Reading mutations in a minibinder against octanoyltransferase

The target is an octanoyltransferase from Campylobacterales, possibly a single domain of it: MIVHDWGEIAYVRASKQMHALHVKAQQDGQNHLILCSHPAVFTVGSDEQKHFKVPTVQSDRGGSVTCHSRGQNIFYFCFQVKQPARFYKKVLDAFESFFMKNLPAVTYDKNNPGFYIQNRKIASLGFRYSRGVSLHGVALNVDVDLDFHSLVSPCNLTNIVPTSLKNEGVTLTLKEVNEQLIYLIGKHFEDAV

The starting design is a 63-residue minibinder: MKKNITVPFSGEDAGLSRVEKIDKFMSKLSDKKRKSSGEEKLRVYELLAAVQMNEENVELKPV

The two are predicted to dock like this:
């Protein structure tokens, strides 16, 4: 597993770089994990046509609208994938291990993909699979502006609100969160870091 | 009628690359206080999104 730390990077620039790395992963047979964050932006997955009060960027991932901002740790995966369901399970297992250690009240909701404490969403997942390699990943709210993340409701009937590790009383730094998840992802995928 | 977005930079930053100047501008916008009004905060977020969507087309302007 090769780890790339891009820091805070503009969303569209990161998207172009991730797609370039997706091509490279098809050639080198390696698993590439990207760590980054984005300035404030809303992205919309495939088939979503709802109008939003804020500007949105179209993404080729699955799912609906999601929010990115400073204080959200993003994990993009350009990994070798033979069976998408098995890949997805390994991603879930890594993040569930992280939450079991740091905030055990968190659960995965298969019906509204993401990690939650009751009605409070702390992480979003969205993937695409093309040419035997994954794209996109997981966005984990560590220390975000929750007012910004609340500007868009993903569903008309939802009582879902955003939360973060800091808001739930977890004092890990952004760097410490990345360090733990690099280790856990590497462990669950059997690839060397 | 799309207007070009102007990204200002100070003289101390004149040696930074185009990307570095843009990233520094967005970083300063992101550092704005969380106590900004809802309208002011929304305008900052709209500008951040617009810069990210149109990075190739922004105009860099010294101040």
């Amino acid at each position: 597993m090769i780890v790339h730390d891009w820091g805070e990077i503009a969303y569209v620039r990161a998207s172009k770089q991730m797609h370039a790395l997706h091509v490279k992963a098809q050639q080198d047979g390696q698993n590439h994990l990207i760590l980054c964050s984005h300035p404030a932006v809303f992205t919309v997955g495939s088939d979503e046509q709802k109008h939003f009060k804020v500007p949105t960027v179209q993404s080729d991932r699955g799912g609906s609208v999601t929010c990115h901002s400073r204080g959200q740790n993003i994990f993009y995966f350009c990994f070798q994938v033979k069976q998408p369901a098995r890949f997805y399970k390994k991603v879930l297992d890594a993040f569930e291990s992280f939450f079991m250690k740091n905030l055990p009240a968190v659960t995965y909701d298969k019906n509204n993909p993401g990690f939650y404490i009751q009605n409070r969403k702390i992480a979003s997942l969205g993937f695409r699979y093309s040419r035997g390699v994954s794209l996109h990943g997981v966005a984990l709210n560590v220390d975000v502006d929750l007012d910004f993340h609340s500007l868009v409701s993903p569903c008309n009937l939802t009582n879902i609100v955003p939360t973060s590790l800091k808001n739930e009383g977890v004092t890990l730094t952004l760097k410490e969160v990345n360090e733990q998840l690099i280790y856990l992802i590497g462990k669950h995928f059997e690839d060397a870091v | 009628m799309k207007k070009n977005i102007t990204v200002p930079f100070s003289g101390e930053d004149a040696g930074l690359s185009r990307v570095e100047k843009i990233d520094k501008f967005m970083s300063k916008l992101s550092d704005k206080k969380r106590k900004s009004s809802g309208e002011e905060k929304l305008r900052v977020y709209e500008l951040l999104a617009a810069v990210q969507m149109n990075e190739e087309n922004v105009e860099l302007k010294p101040v």

The site on the target includes a largely nonpolar patch formed by loop residues P39, A40, V54, P55 and V57, strand residues V41 and F42, and helix residue F148. It also has charged residues: R13 and K16 in a helix, R70, D143 and D145 in loops, and D147 in another helix. The binder meets this surface with two helices and the loop that follows the second.

Every structure and change in binding described here comes from a computer model judging predicted interfaces, and none is measured. Each trial is compared with the reference, the best design up to that point, which begins as the starting design.

Trial 1. What does M26E, in the binder's first helix, do?

Prediction: The mutation is deleterious in silico. In the reference, M26 rests against target P39, whereas the glutamate variant has no reliable pose. A proline ring offers nothing to compensate a charge, so the likely cost is placing a carboxylate on a nonpolar surface.

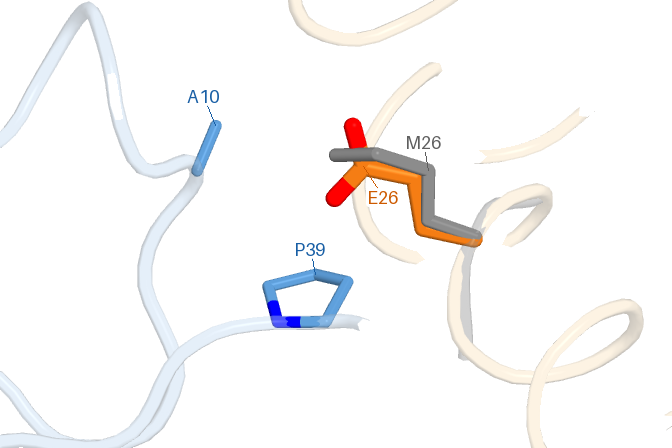
M26E near target A10 and P39, with the variant laid onto the earlier pose, the old side chain gray, the new one orange and target residues blue. In every panel, a dashed line is a polar contact in that particular model; only those that persist from model to model count as bonds in the text.

Trial 2. How does D23G, also in the first helix, fare?

Prediction: It underperforms the reference in silico. Binder D23 forms a salt bridge with target R13, and with glycine the model cannot place the binder with confidence. Glycine removes the charge and also tends to destabilize helices, and either effect could be responsible.

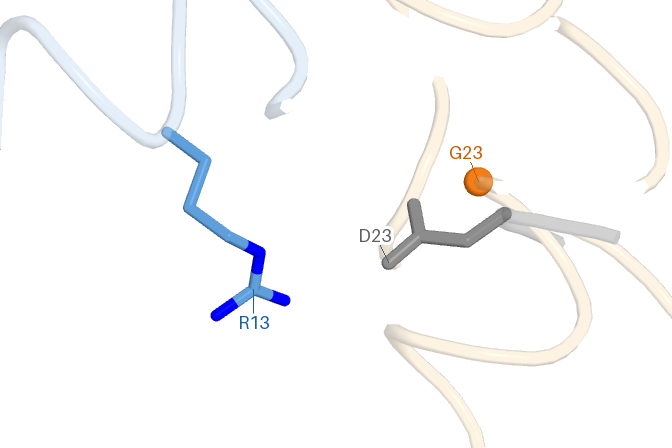
D23G beside target R13.

Trial 3. What follows from L48F in the second helix?

Prediction: L48F is predicted to be deleterious. Binder L48 only grazes target P39 and A40, which might suggest space to fill, yet the phenylalanine variant's placement is uncertain. A rigid ring may not fit that space, though there are no dependable new contacts to confirm this.

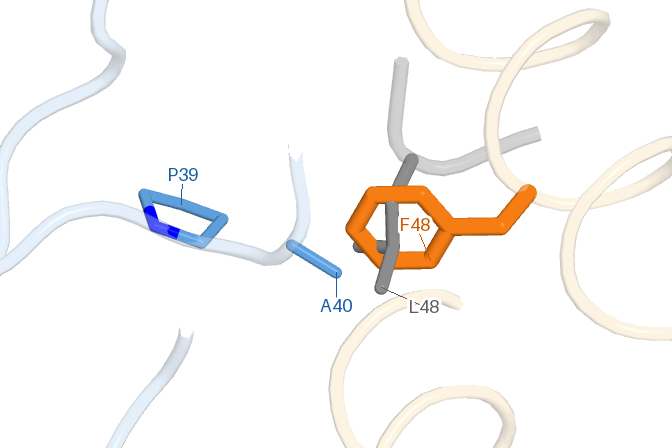
L48F with target P39 and A40.

Trial 4. What happens with M26I in the first helix?

Prediction: This variant outperforms the starting design in silico and becomes the reference. Isoleucine lies against target P39 just as methionine does. Elsewhere, binder K33 gains packing on target A40 and F148 and a salt bridge with D145. Binder Y45 loses its hydrogen bond to target D145, and binder Q52 gives up its contact with A10 and its bond to the P39 backbone. Together with M26E, this suggests that position 26 suits a nonpolar side chain, and the stiffer, branched one may seat the helix more favorably.

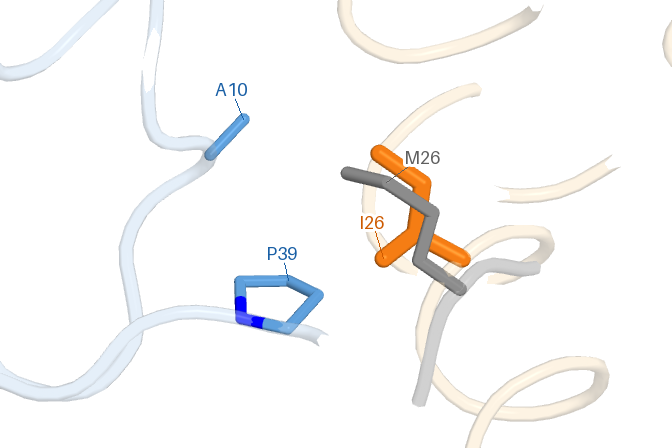
M26I next to target A10 and P39.

Trial 5. What is the effect of E55D, in the loop after the second helix?

Prediction: The variant underperforms by a wide margin in silico. Binder E55 forms a salt bridge with target R13, but the aspartate version yields no trustworthy complex. The charge is unchanged and the side chain is one carbon shorter, so reach or local loop geometry probably matters.

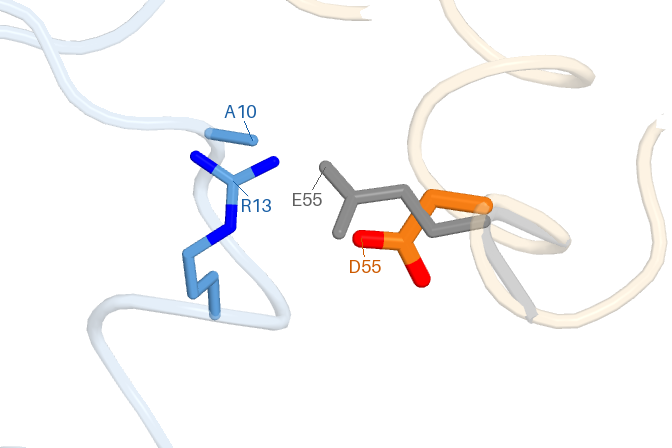
E55D with target A10 and R13.

Trial 6. How does the design respond to Y45L in the second helix?

Prediction: The mutation is predicted to be strongly deleterious. Binder Y45 nestles among target A40, V41, F42, P55 and F148 and hydrogen bonds to the backbone of F42 and P55. With leucine, the binding arrangement is unresolved. Leucine is nonpolar but has neither the broad ring nor the hydroxyl, and the pocket probably uses both.

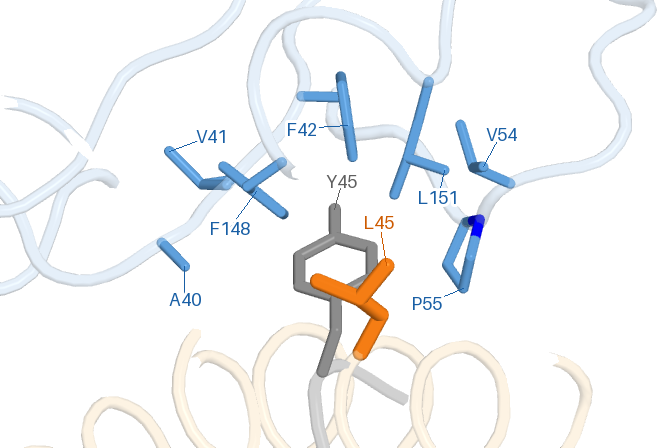
Y45L among target A40, V41, F42, V54, P55, F148 and L151.

Trial 7. What does A49L, one turn further along the second helix, do?

Prediction: A49L is predicted to be beneficial and is carried forward with M26I. Alanine reaches only target P55, while leucine also contacts V41 and V57. Binder R34 now leans on target D145 and binder M53 on target V12, although binder S30 leaves target R70. The gain plausibly comes from covering nonpolar surface that alanine is too small to reach.

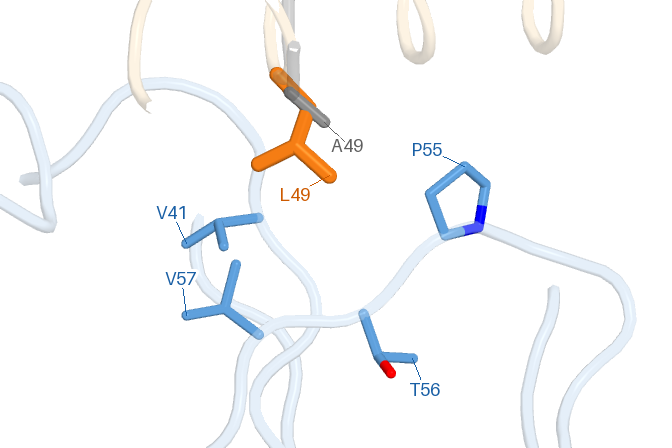
A49L facing target V41, P55, T56 and V57.

Trial 8. How does Q52L, late in the second helix, compare?

Prediction: It falls far below the reference in silico. Binder Q52 hydrogen bonds to the backbone of target Y11 and A40 and sits against P39. Leucine keeps the P39 contact but cannot make those bonds, and renewed contact between binder S30 and target R70 does not compensate. Covering polar backbone groups without giving them a partner is the likely penalty.

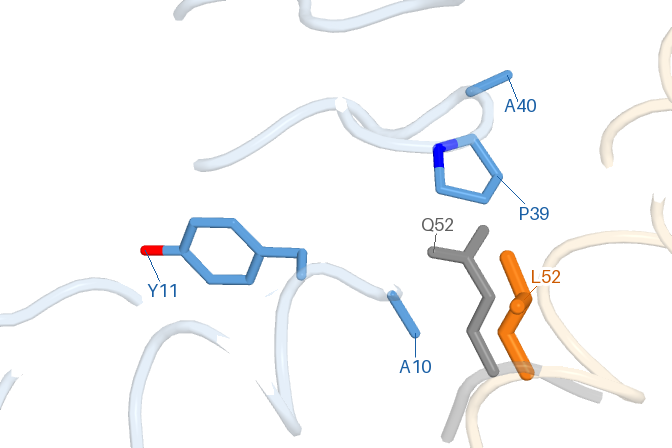
Q52L with target A10, Y11, P39 and A40.

Trial 9. What comes of L49W in the second helix?

Prediction: The mutation is predicted to be roughly neutral, and leucine stays. Tryptophan keeps target P55, trades V41 and V57 for T56, and hydrogen bonds to the T56 backbone. Meanwhile binder Q52 loses its bond to target Y11 and its contact with P39, and binder M53 parts from target V12. The position seems to accept a large nonpolar residue, with gains and losses about canceling.

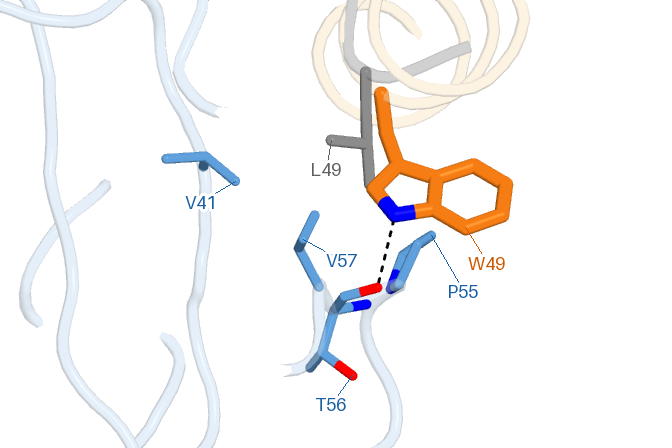
L49W beside target V41, P55, T56 and V57.

Trial 10. What does Y45L do now that the reference carries A49L?

Prediction: Once again it is strongly deleterious in silico. Tyrosine holds the same pocket and the same bonds to the backbone of target F42 and P55, and the leucine variant again lacks a credible pose. The extra packing from binder L49 apparently cannot stand in for the tyrosine.

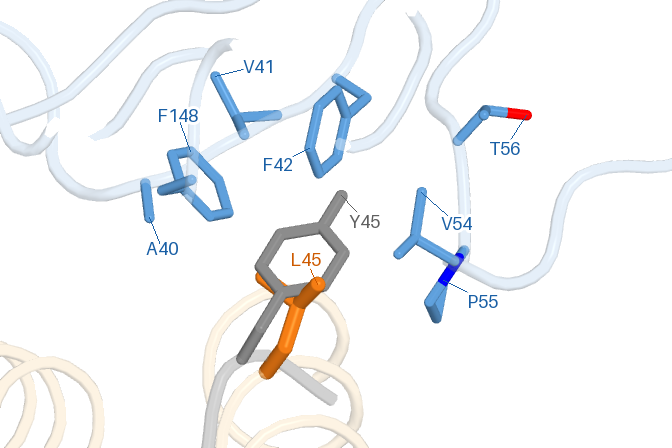
Y45L with target A40, V41, F42, V54, P55, T56 and F148.

Trial 11. What is expected of K41L, early in the second helix?

Prediction: K41L underperforms severely in silico. Binder K41 pairs its charge with target D145 and lies along F148, whereas leucine merely brushes target L151. The whole binder shifts: its D23 and D31 lose their salt bridges to target R13 and R70, and its V19 replaces I26 on target P39. Binder E20 and D23 end up near the like-charged target E8. The lysine's salt bridge appears to help hold the binder in register.

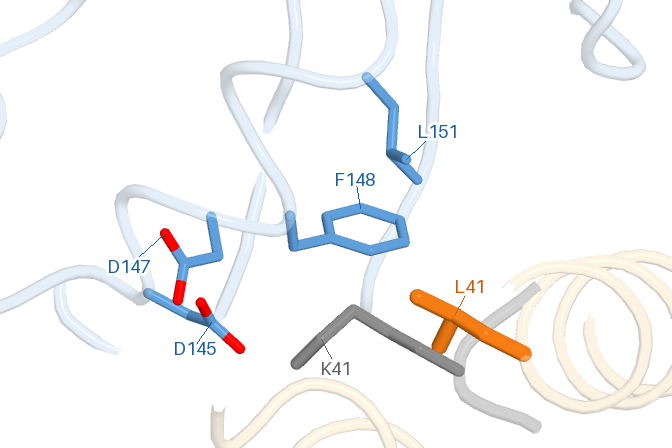
K41L near target D145, D147, F148 and L151.

Trial 12. How does Y45W fare in the second helix?

Prediction: A large deleterious effect is predicted. Tryptophan still contacts target A40, F42, P55 and F148, exchanging V41 for V54, but it bonds to the backbone of A40 instead of F42 and P55. Binder K41, L42 and E46 lose their packing on target F148, V54 and P55, respectively. The larger ring probably displaces its neighbors, so being aromatic is not enough.

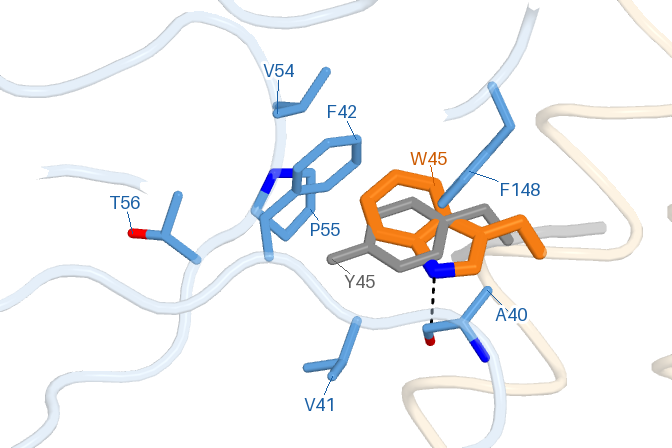
Y45W among target A40, V41, F42, V54, P55, T56 and F148.

Trial 13. What does Q52E, in the second helix, change?

Prediction: The variant underperforms in silico. Glutamate has nearly the shape of glutamine and stays against target P39, but the hydrogen bonds to the Y11 and A40 backbone disappear. Unlike the amide, a carboxylate cannot donate a hydrogen bond. Since leucine loses the same bonds, the amide looks like the feature that counts.

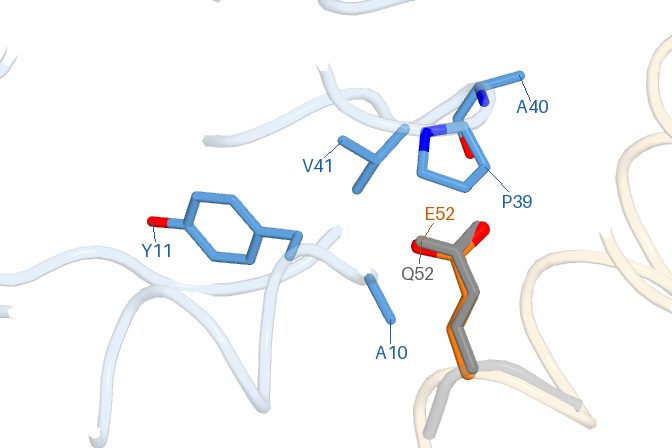
Q52E with target A10, Y11, P39, A40 and V41.

Trial 14. What happens with E46F in the second helix?

Prediction: E46F is predicted to be highly deleterious. Binder E46 rests on target P55, and although aromatic rings often stack well on proline, the model finds no convincing arrangement for this variant. The contacts do not explain the size of the drop.

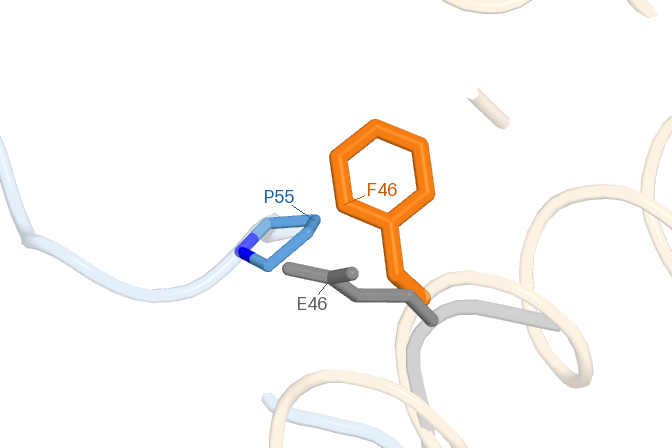
E46F beside target P55.

Trial 15. How does Y45R, in the same helix, turn out?

Prediction: It underperforms greatly in silico. The tyrosine's fit among target A40, V41, F42, P55 and F148 gives way to a complex too uncertain to interpret. Arginine can donate hydrogen bonds, but it would bring a charge into a mostly nonpolar pocket. With leucine and tryptophan also disfavored, the pocket seems to need tyrosine's particular size and hydroxyl.

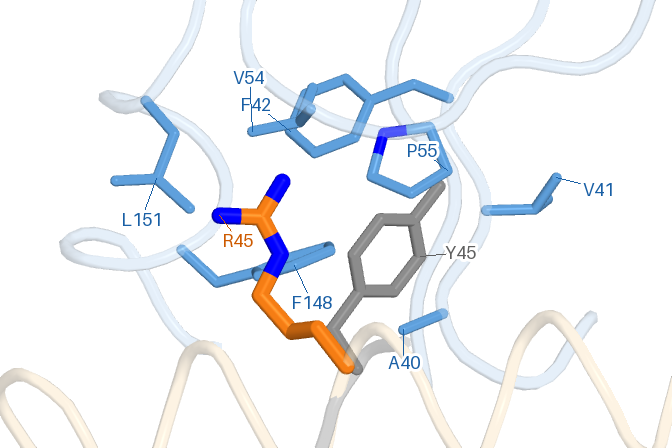
Y45R, with the variant laid onto the earlier pose, among target A40, V41, F42, V54, P55, F148 and L151.

Trial 16. What is the effect of K33L in the first helix?

Prediction: The mutation is predicted to be beneficial and joins M26I and A49L in the reference. Lysine contacts target A40 and F148 and forms a salt bridge with D145, while leucine keeps only F148. The lost contacts do not account for an improvement. Possibly leucine suits the aromatic ring better, and the salt bridge is dispensable because binder K41 already pairs with D145.

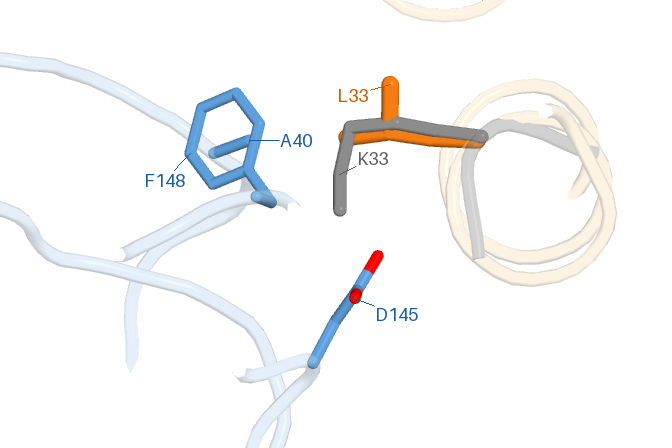
K33L with target A40, D145 and F148.

Trial 17. What does V19Q, in the first helix, do?

Prediction: V19Q is about neutral in silico, so valine stays. Valine hardly reaches target R13, and the longer glutamine settles against it without forming a hydrogen bond. This added contact, probably at the rim of the interface, seems to contribute little.

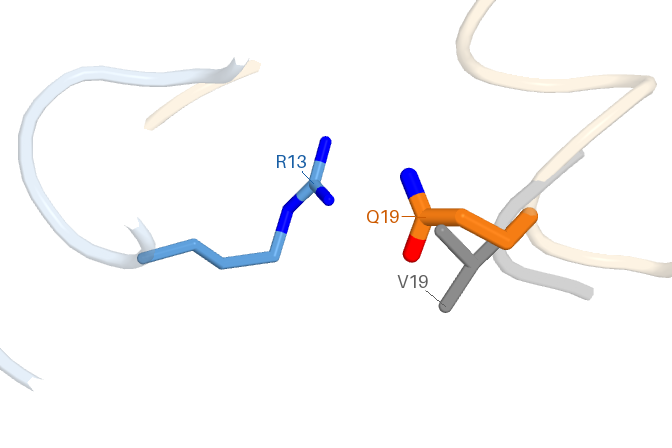
V19Q beside target R13.

The best design overall carries M26I, K33L and A49L. It far outperforms the starting design in silico, and its interface is predicted with confidence: MKKNITVPFSGEDAGLSRVEKIDKFISKLSDKLRKSSGEEKLRVYELLLAVQMNEENVELKPV

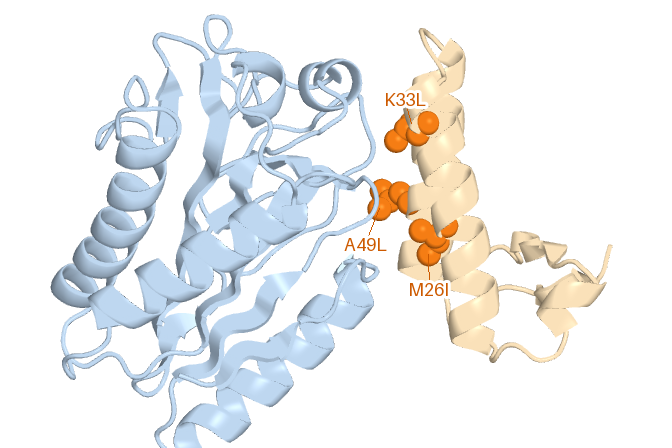
The whole final complex, with the target pale blue, the binder pale orange and the side chains that differ from the start as orange spheres.

For this target, the predictions favor a nonpolar core with well-placed hydrogen bonds. Binder Y45 fills the pocket formed by target A40, V41, F42, P55 and F148 and bonds to its backbone, while binder Q52 supplies an amide for the backbone of target Y11 and A40. Around them, medium-sized aliphatic side chains are favored: isoleucine at 26 on target P39, leucine at 33 on F148, and leucine at 49 across V41, P55 and V57, where tryptophan does about as well.

The predictions also favor keeping complementary charges, with binder D23 and the full-length E55 facing target R13, and binder K41 facing target D145. Binder D31, R34 and E56 form salt bridges with target R70, D143 and K16, respectively, but no trial tests them directly. The changes to avoid, by these predictions, are a negative charge at 26, phenylalanine at 46 or 48, leucine, tryptophan or arginine at 45, loss of the amide at 52, and removing or shortening the charged side chains at 23, 41 and 55.